Nanobody substitutions against CysQ

The target is a 3'(2'),5'-bisphosphate nucleotidase CysQ family protein from Hyphomicrobiales, possibly just one domain of it.

Target sequence: MPGRPQHRRADRAGSSVKFLEVARGKADVYPRFGPTMEWDTAAGQAVLEAAGGHVVDAKGARLLYGKTSEGLRNPSFIAWGRQIRLTL

Starting nanobody, numbered sequentially along the chain: DVQLVESGGGLVQPGGSLRLSCAASGRISSDSIDGWFRQAPGKAREFVVAIITPGGRADAVSLEGRFTISRDNAKNTVYLQINSLRPEDTAVYYCASRDFRGISPVFSAEDYAYWGQGTLVTVSS

This is the structural model for those sequences.
């Protein structure tokens, strides 16, 4: 049984593009419900947040990193662009 | 085809609260973006709040914390709660809806496909 995630490469490429489109103002929201790992999202989240955006989990909390107890897996998240402050 | 009907508008005093309803008929998809816009006399239509329901989950975004939005899926109805009302909140309030398709616009009125007829909110002492 391999211990490596099989979706790592494809998830990183797809996630990065979507974070960038929101950061650039091409769209306002990017929700992600499929599985992602922290390394798939960290760079995109940093870029989006530097542009004034926000990335939140289902409870409205900022998506955090270092979740070793969860195998560095992300929950579902929603990424928002800078135009509007989130209220949840 | 989706039809939207707003209700709950009226005359209220400054500092008061009001709840607007937007009942939808003919909704096909549970993955939607539902928003509220307002238009004061002589002004452009302005974004107020939106709720998105991708994959049966809900998240919302508002221009101000005084505006909150919720959705009752069983009734196919979206609610706007307006607290701490001010005279500048006087406007016709419109609900709007569009299908959600992955990454999406939210804040621009021209990107919404379905619109209600509006309900007037007047805030005066």
């Amino acid at each position: 049984m391999p211990g490596r995630p099989q979706h790592r490469r494809a998830d990183r490429a797809g996630s990065s593009v979507k974070f960038l489109e929101v950061a650039r103002g091409k769209a306002d929201v990017y929700p992600r419900f499929g599985p992602t790992m922290e390394w798939d999202t960290a760079a995109g989240q940093a870029v989006l947040e530097a542009a004034g955006g926000h990335v939140v989990d289902a409870k409205g909390a900022r998506l955090l990193y270092g979740k070793t107890s969860e195998g560095l897996r992300n929950p579902s998240f929603i990424a928002w662009g800078r135009q509007i402050r989130l209220t949840l | 085809d989706v039809q939207l009907v707003e209700s709950g508008g009226g005359l209220v005093q400054p500092g008061g609260s009001l709840r607007l309803s937007c009942a939808a008929s003919g909704r096909i998809s549970s993955d939607s973006i539902d928003g509220w816009f307002r238009q004061a006399p002589g002004k452009a239509r302005e974004f107020v709040v939106a709720i998105i329901t991708p994959g049966g989950r809900a998240d919302a975004v508002s221009l101000e914390g005084r505006f909150t939005i919720s959705r009752d899926n069983a009734k196919n109805t979206v609610y706007l709660q307006i607290n701490s009302l001010r005279p500048e909140d006087t406007a016709v309030y419109y609900c709007a809806s569009r299908d959600f398709r992955g990454i999406s616009p939210v804040f621009s009125a021209e990107d919404y496909a379905y619109w209600g007829q509006g309900t007037l909110v007047t805030v005066s002492s």

Every structure and outcome here is inferred from computational prediction, not measured.

Do G55N in CDR2 and F107Y in CDR3 strengthen or weaken the nanobody's complex with the target? They weaken it, by prediction. Neither sequence settles into a reliable position, so contacts cannot explain the difference. The starting nanobody remains the parent sequence.

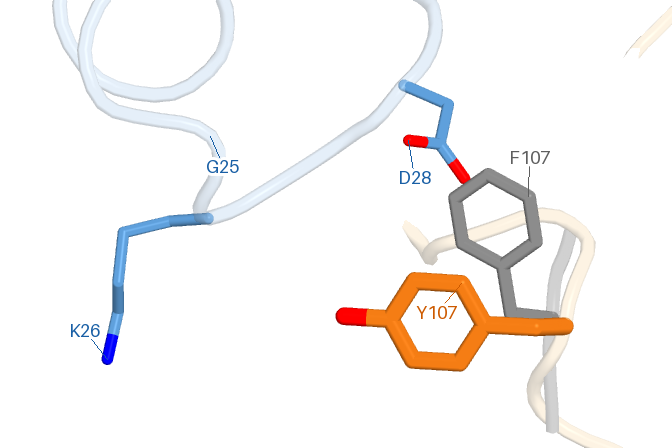
F107Y in an overlay near target Gly25, Lys26 and Asp28, with the old side chain gray, the new one orange and target residues blue. Dashes in these pictures mark polar contacts in a single prediction; some don't hold up in repeat predictions, and the text doesn't count them.

Does predicted binding survive R101E, in CDR3, intact? Yes, and it improves, making this candidate the parent sequence. The complex now takes a definite shape, yet Glu101 has no consistent partner on the target, so contacts leave the benefit of reversing this charge unexplained.

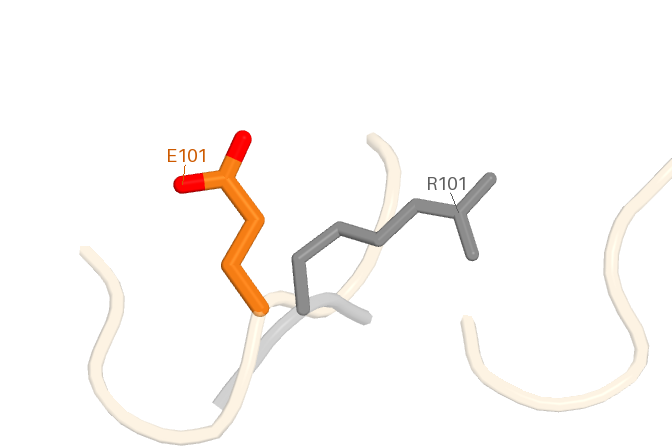
R101E, with no target residue near enough to draw.

True or false: compared with the parent sequence, F107A changes predicted binding very little. False; it deteriorates sharply. The nanobody's Phe107 rests against target Asp28, Arg82 and Gln83 and hydrogen-bonds to Asp28 through its backbone. With alanine there is no dependable docking, probably because a methyl group cannot replace the ring's surface.

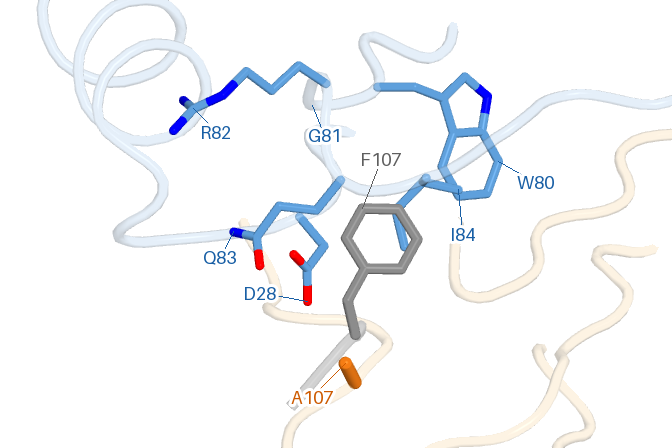
F107A near target Asp28 and the stretch from Trp80 to Ile84.

Does D59I, in CDR2, strengthen or weaken the modelled complex? It weakens it. The nanobody's Asp59 lies against target Ile78 and hydrogen-bonds to Trp80. Isoleucine's side chain cannot make that bond, which may be why the candidate's placement becomes uncertain.

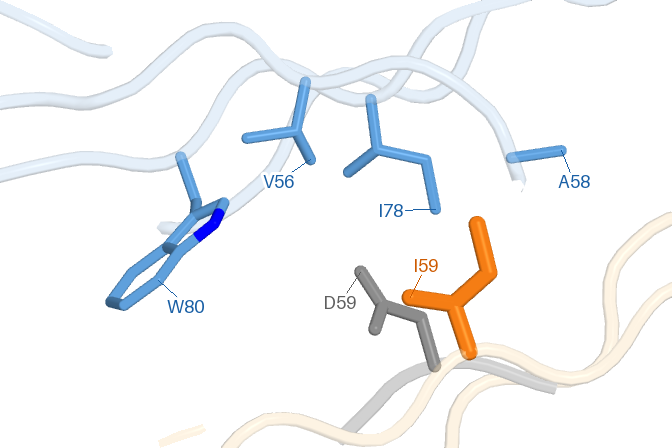
D59I near target Val56, Ala58, Ile78 and Trp80.

Does predicted binding survive F107M intact? No, it weakens greatly, and no reliable arrangement remains. Methionine is large and hydrophobic but flexible, so the patch at target Asp28, Arg82 and Gln83 seems to call for phenylalanine's particular shape.

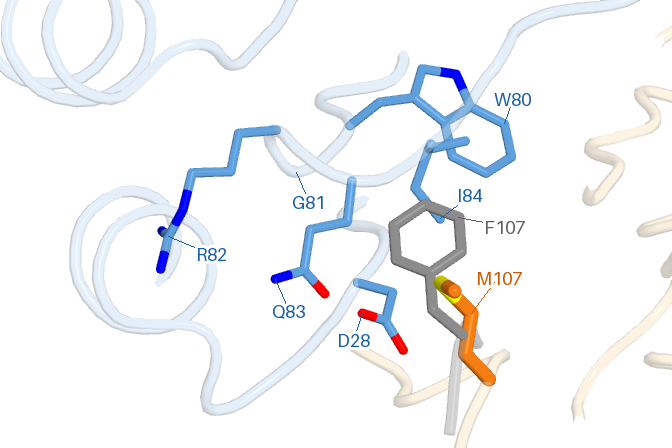
F107M near target Asp28 and the stretch from Trp80 to Ile84.

True or false: I52T, in CDR2, makes little difference to expected binding. False; it falls steeply, and the docking becomes unclear. The nanobody's Ile52 sits against target Ile78 and Trp80. Threonine is also branched, but its smaller, polar side chain probably suits these greasy neighbors poorly.

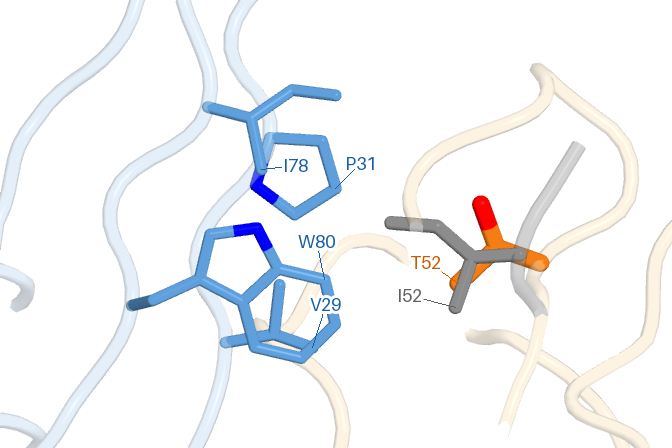
I52T in an overlay with target Val29, Pro31, Ile78 and Trp80.

Do D31I in CDR1 and R98M in CDR3 strengthen or weaken the predicted complex? They strengthen it, and both enter the parent sequence. Asp31 had no lasting contact, whereas Ile31 meets target Phe33, a natural hydrophobic partner. Position 98 has no stable contact before or after. The nanobody also shifts: its Gly55 and Arg57 form backbone hydrogen bonds with target Thr87 and Arg85, its Ile52 trades Ile78 for Ile84, and its Pro54 leaves Pro31 and Phe33. Neither substitution can be credited alone.

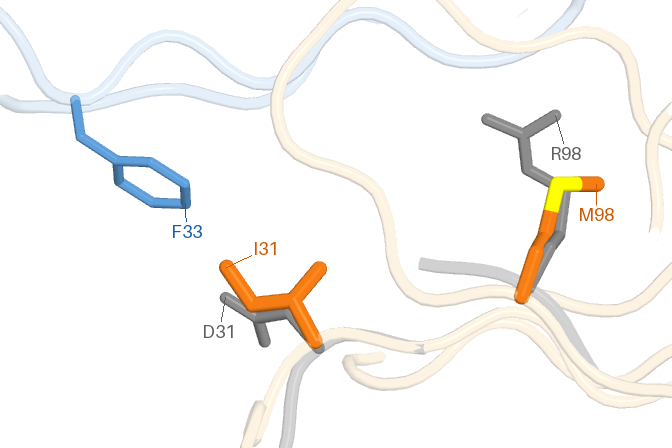
D31I and R98M in an overlay with target Phe33.

Does predicted binding survive R57G in CDR2 and S104Y in CDR3 intact? No, it drops heavily, leaving no trustworthy arrangement. In the parent sequence, Arg57 pairs its backbone with target Arg85 despite their like charges, and Ser104 pairs with target Asp28 and Val29. Glycine might make the first pairing too floppy, but either substitution could be responsible.

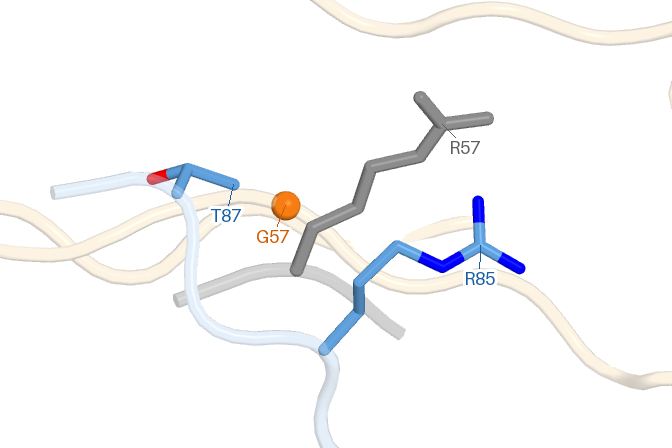
R57G in an overlay with target Arg85 and Thr87.

True or false: S104Y with P105T, both in CDR3, changes modelled binding very little. False; it improves greatly, and this candidate becomes the parent sequence. Tyr104 keeps serine's backbone bonds and adds a ring against the target's nonpolar Val29 and Pro31. Thr105, like the proline, only grazes the target. The nanobody's Ile31 gains target Ala58, Ser76 and Phe77, while its Pro54, Phe100 and Ile103 each give up some packing. The ring plausibly helps, casting suspicion on R57G in the previous candidate, but its effect is not separated from that of P105T.

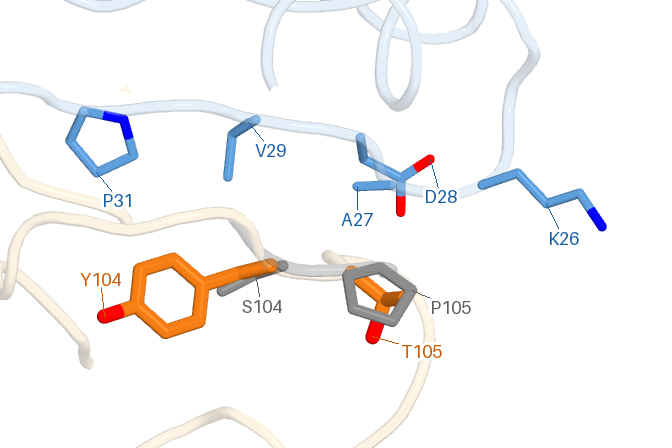
S104Y and P105T near target Lys26, Ala27, Asp28, Val29 and Pro31.

Do G55Y and Y104I strengthen or weaken the computed complex? They weaken it severely. Tyr55 reaches target Phe33, Ala58 and Ile78 but loses glycine's backbone bonds to Thr87. Ile104 loses the bond to target Asp28 and the packing on Val29. The nanobody's Ile31 also leaves target Ala58, Ser76 and Phe77, perhaps displaced by the new ring.

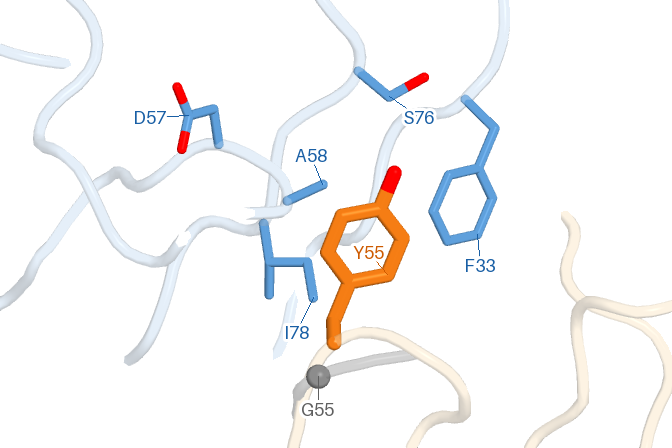
G55Y in an overlay with target Phe33, Asp57, Ala58, Ser76 and Ile78.

Does predicted binding survive G55Y with Y104L intact? No, it is much weaker, with no settled docking. Both changes again fall on nanobody residues that bond to the target's backbone, and their individual effects cannot be told apart.

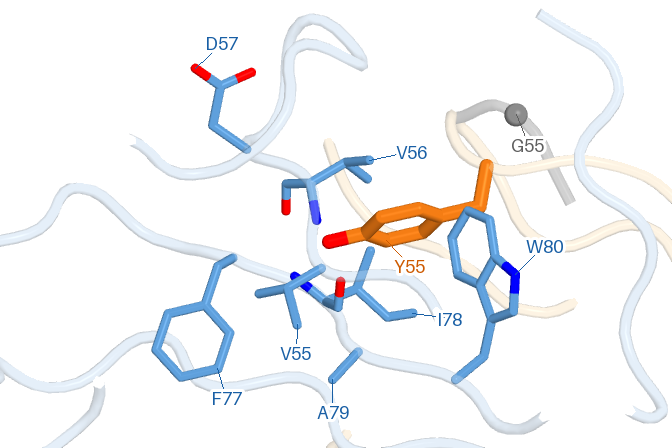
G55Y in an overlay with target Val55 to Asp57 and Phe77 to Trp80.

True or false: I31N with E101S leaves expected binding nearly unchanged. False; it deteriorates badly. In the parent sequence, Ile31 nestles among target Phe33, Ala58, Ser76, Phe77 and Ile78. Glu101 by now lies against target Arg32 and Phe33 and hydrogen-bonds to the backbone of Phe33 and Gly34. Neither replacement holds a contact, and the nanobody's Ile33 and Ile52 lose packing too. Asparagine is probably too polar for its patch, and serine too short.

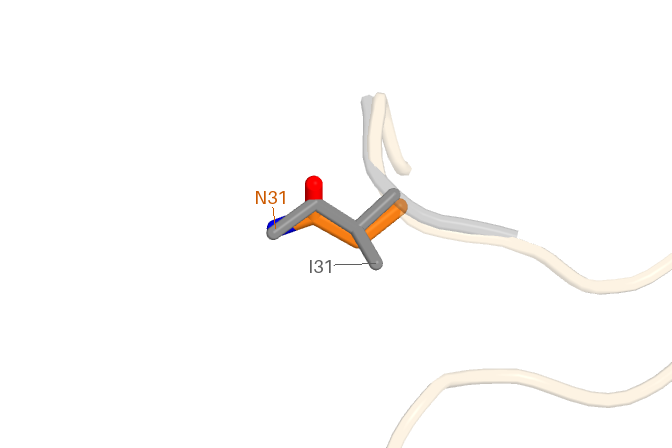
I31N in an overlay, with no target residue near enough to draw.

Do I103F and F107Y, both in CDR3, strengthen or weaken the predicted complex? They weaken it considerably. Phe103 keeps isoleucine's neighbors, target Lys18, Glu21, Ala27 and Tyr30. Tyr107 keeps target Asp28 but loses Gln83 and Ile84, which Phe107 touches in this parent sequence. The added hydroxyl may fit poorly, though bulk at 103 could also contribute.

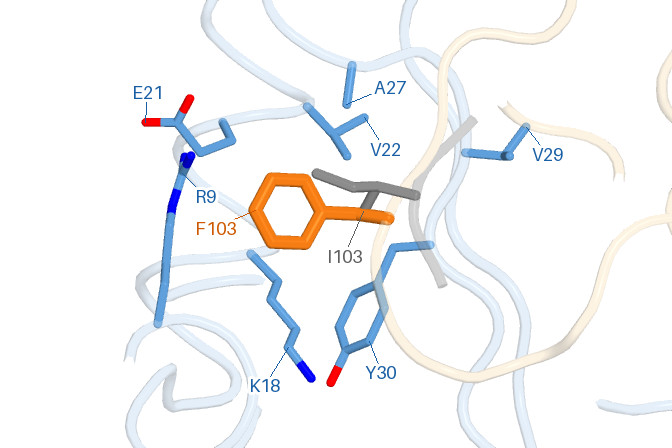
I103F near target Lys18, Glu21, Val22, Ala27 and Tyr30.

Does modelled binding survive I103V and F107I intact? No, it weakens. The shorter Val103 no longer reaches target Ala27, and Ile107 merely brushes target Asp28, losing Gln83 and Ile84. Both side chains stay hydrophobic, so reduced coverage is the likely cause.

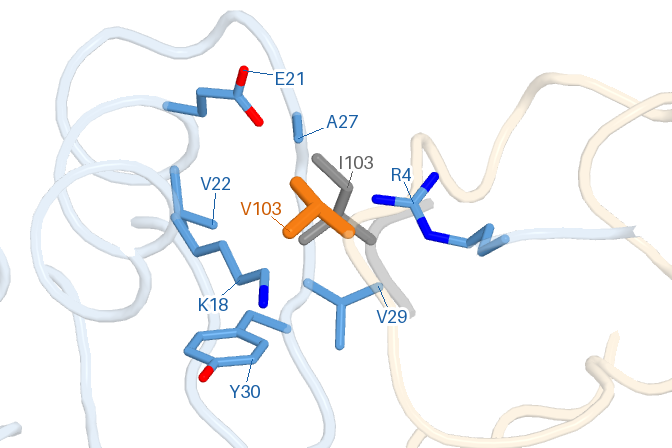
I103V near target Lys18, Glu21, Val22, Ala27 and Tyr30.

True or false: G55I alone has little effect on predicted binding. False; binding declines sharply. Ile55 finds hydrophobic partners in target Trp80 and Leu86, but the backbone bonds to Thr87 disappear. Glycine, lacking a side chain, probably permits a close approach or bend worth more than the added packing.

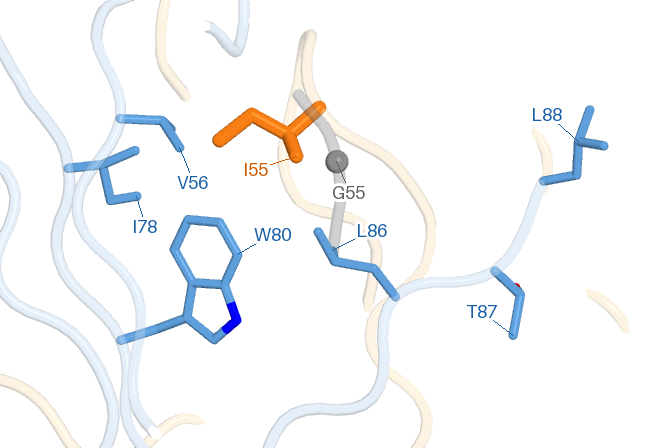
G55I near target Val56, Ile78, Trp80 and Leu86 to Leu88.

Do G55Y and G56R strengthen or weaken the modelled complex? They weaken it greatly, and the nanobody shifts. Tyr55 again exchanges the bonds to target Thr87 for Phe33, Ala58 and Ile78, while the nanobody's Ile31 loses much of its patch. Gly56 lightly touched the target, but Arg56 finds no regular partner. This fits the idea that the loop needs to stay compact.

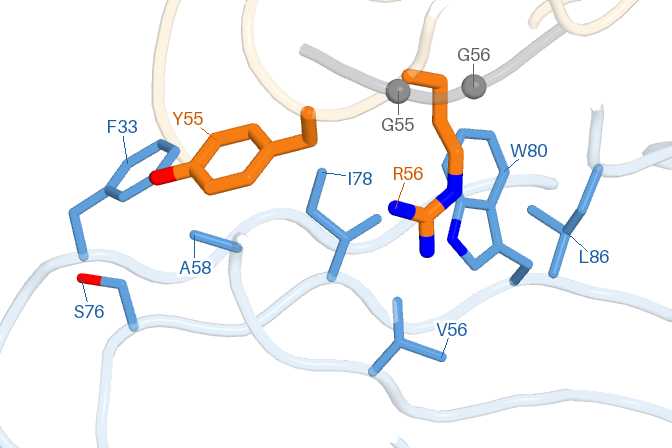
G55Y and G56R in an overlay with target Phe33, Ala58, Ile78, Trp80 and neighbors.

Does predicted binding survive S30D, in CDR1, and E101A intact? No, it suffers a large loss. Asp30, like serine, only skims target Ala58. Ala101 loses all of glutamate's contacts with target Arg32, Phe33 and Gly34, and the nanobody's Gly102 loses its backbone bond to target Pro31. This points toward E101A, although the pair is not separated.

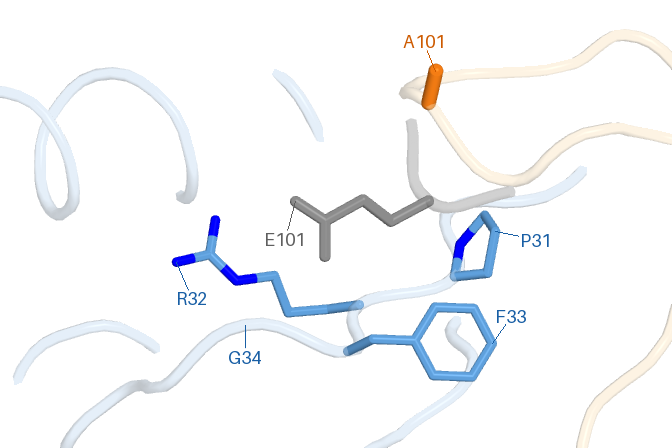
E101A near target Pro31, Arg32, Phe33 and Gly34.

The best design overall carries R101E, D31I, R98M, S104Y and P105T. It is predicted to bind far better than the starting nanobody, with a confidently modelled interface.

Final sequence: DVQLVESGGGLVQPGGSLRLSCAASGRISSISIDGWFRQAPGKAREFVVAIITPGGRADAVSLEGRFTISRDNAKNTVYLQINSLRPEDTAVYYCASMDFEGIYTVFSAEDYAYWGQGTLVTVSS

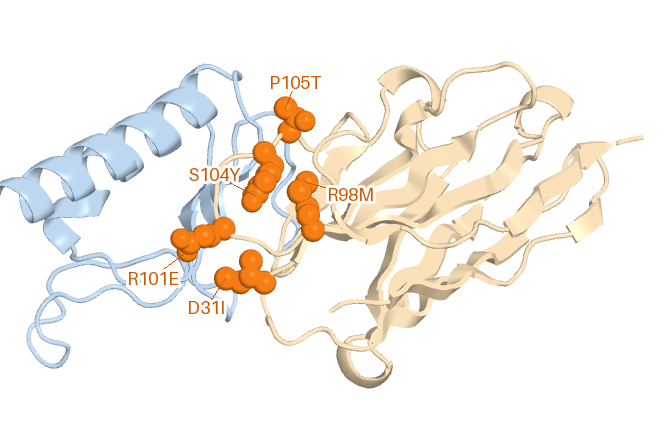
The whole final complex, with the target pale blue, the nanobody pale orange and side chains that differ from the start as orange spheres.

The predictions favor a binder that pairs backbone with backbone and surrounds those bonds with well-fitted hydrophobic side chains. In CDR3, Gly102 and Tyr104 pair with target Pro31, Val29 and Asp28, with the tyrosine ring adding cover. Glu101 supplies a long, hydrogen-bonding side chain beside target Arg32 to Gly34, Ile103 packs by target Lys18, Glu21, Ala27 and Tyr30, and Val106 and Phe107 lie against target Asp28 and Ile84.

In CDR1 and CDR2, isoleucines at 31, 33 and 52 gather around target Ile78, while Gly55 and Arg57 pair with the backbone of target Thr87 and Arg85. Position 59 favors aspartate, which ends up in a salt bridge with target Arg85.

The predictions argue against a side chain at 55, a small polar residue at 52, isoleucine at 59 and replacing Phe107. On evidence from paired substitutions only, they also discourage making position 31 polar, shortening Glu101, resizing Ile103 or giving up the ring at 104.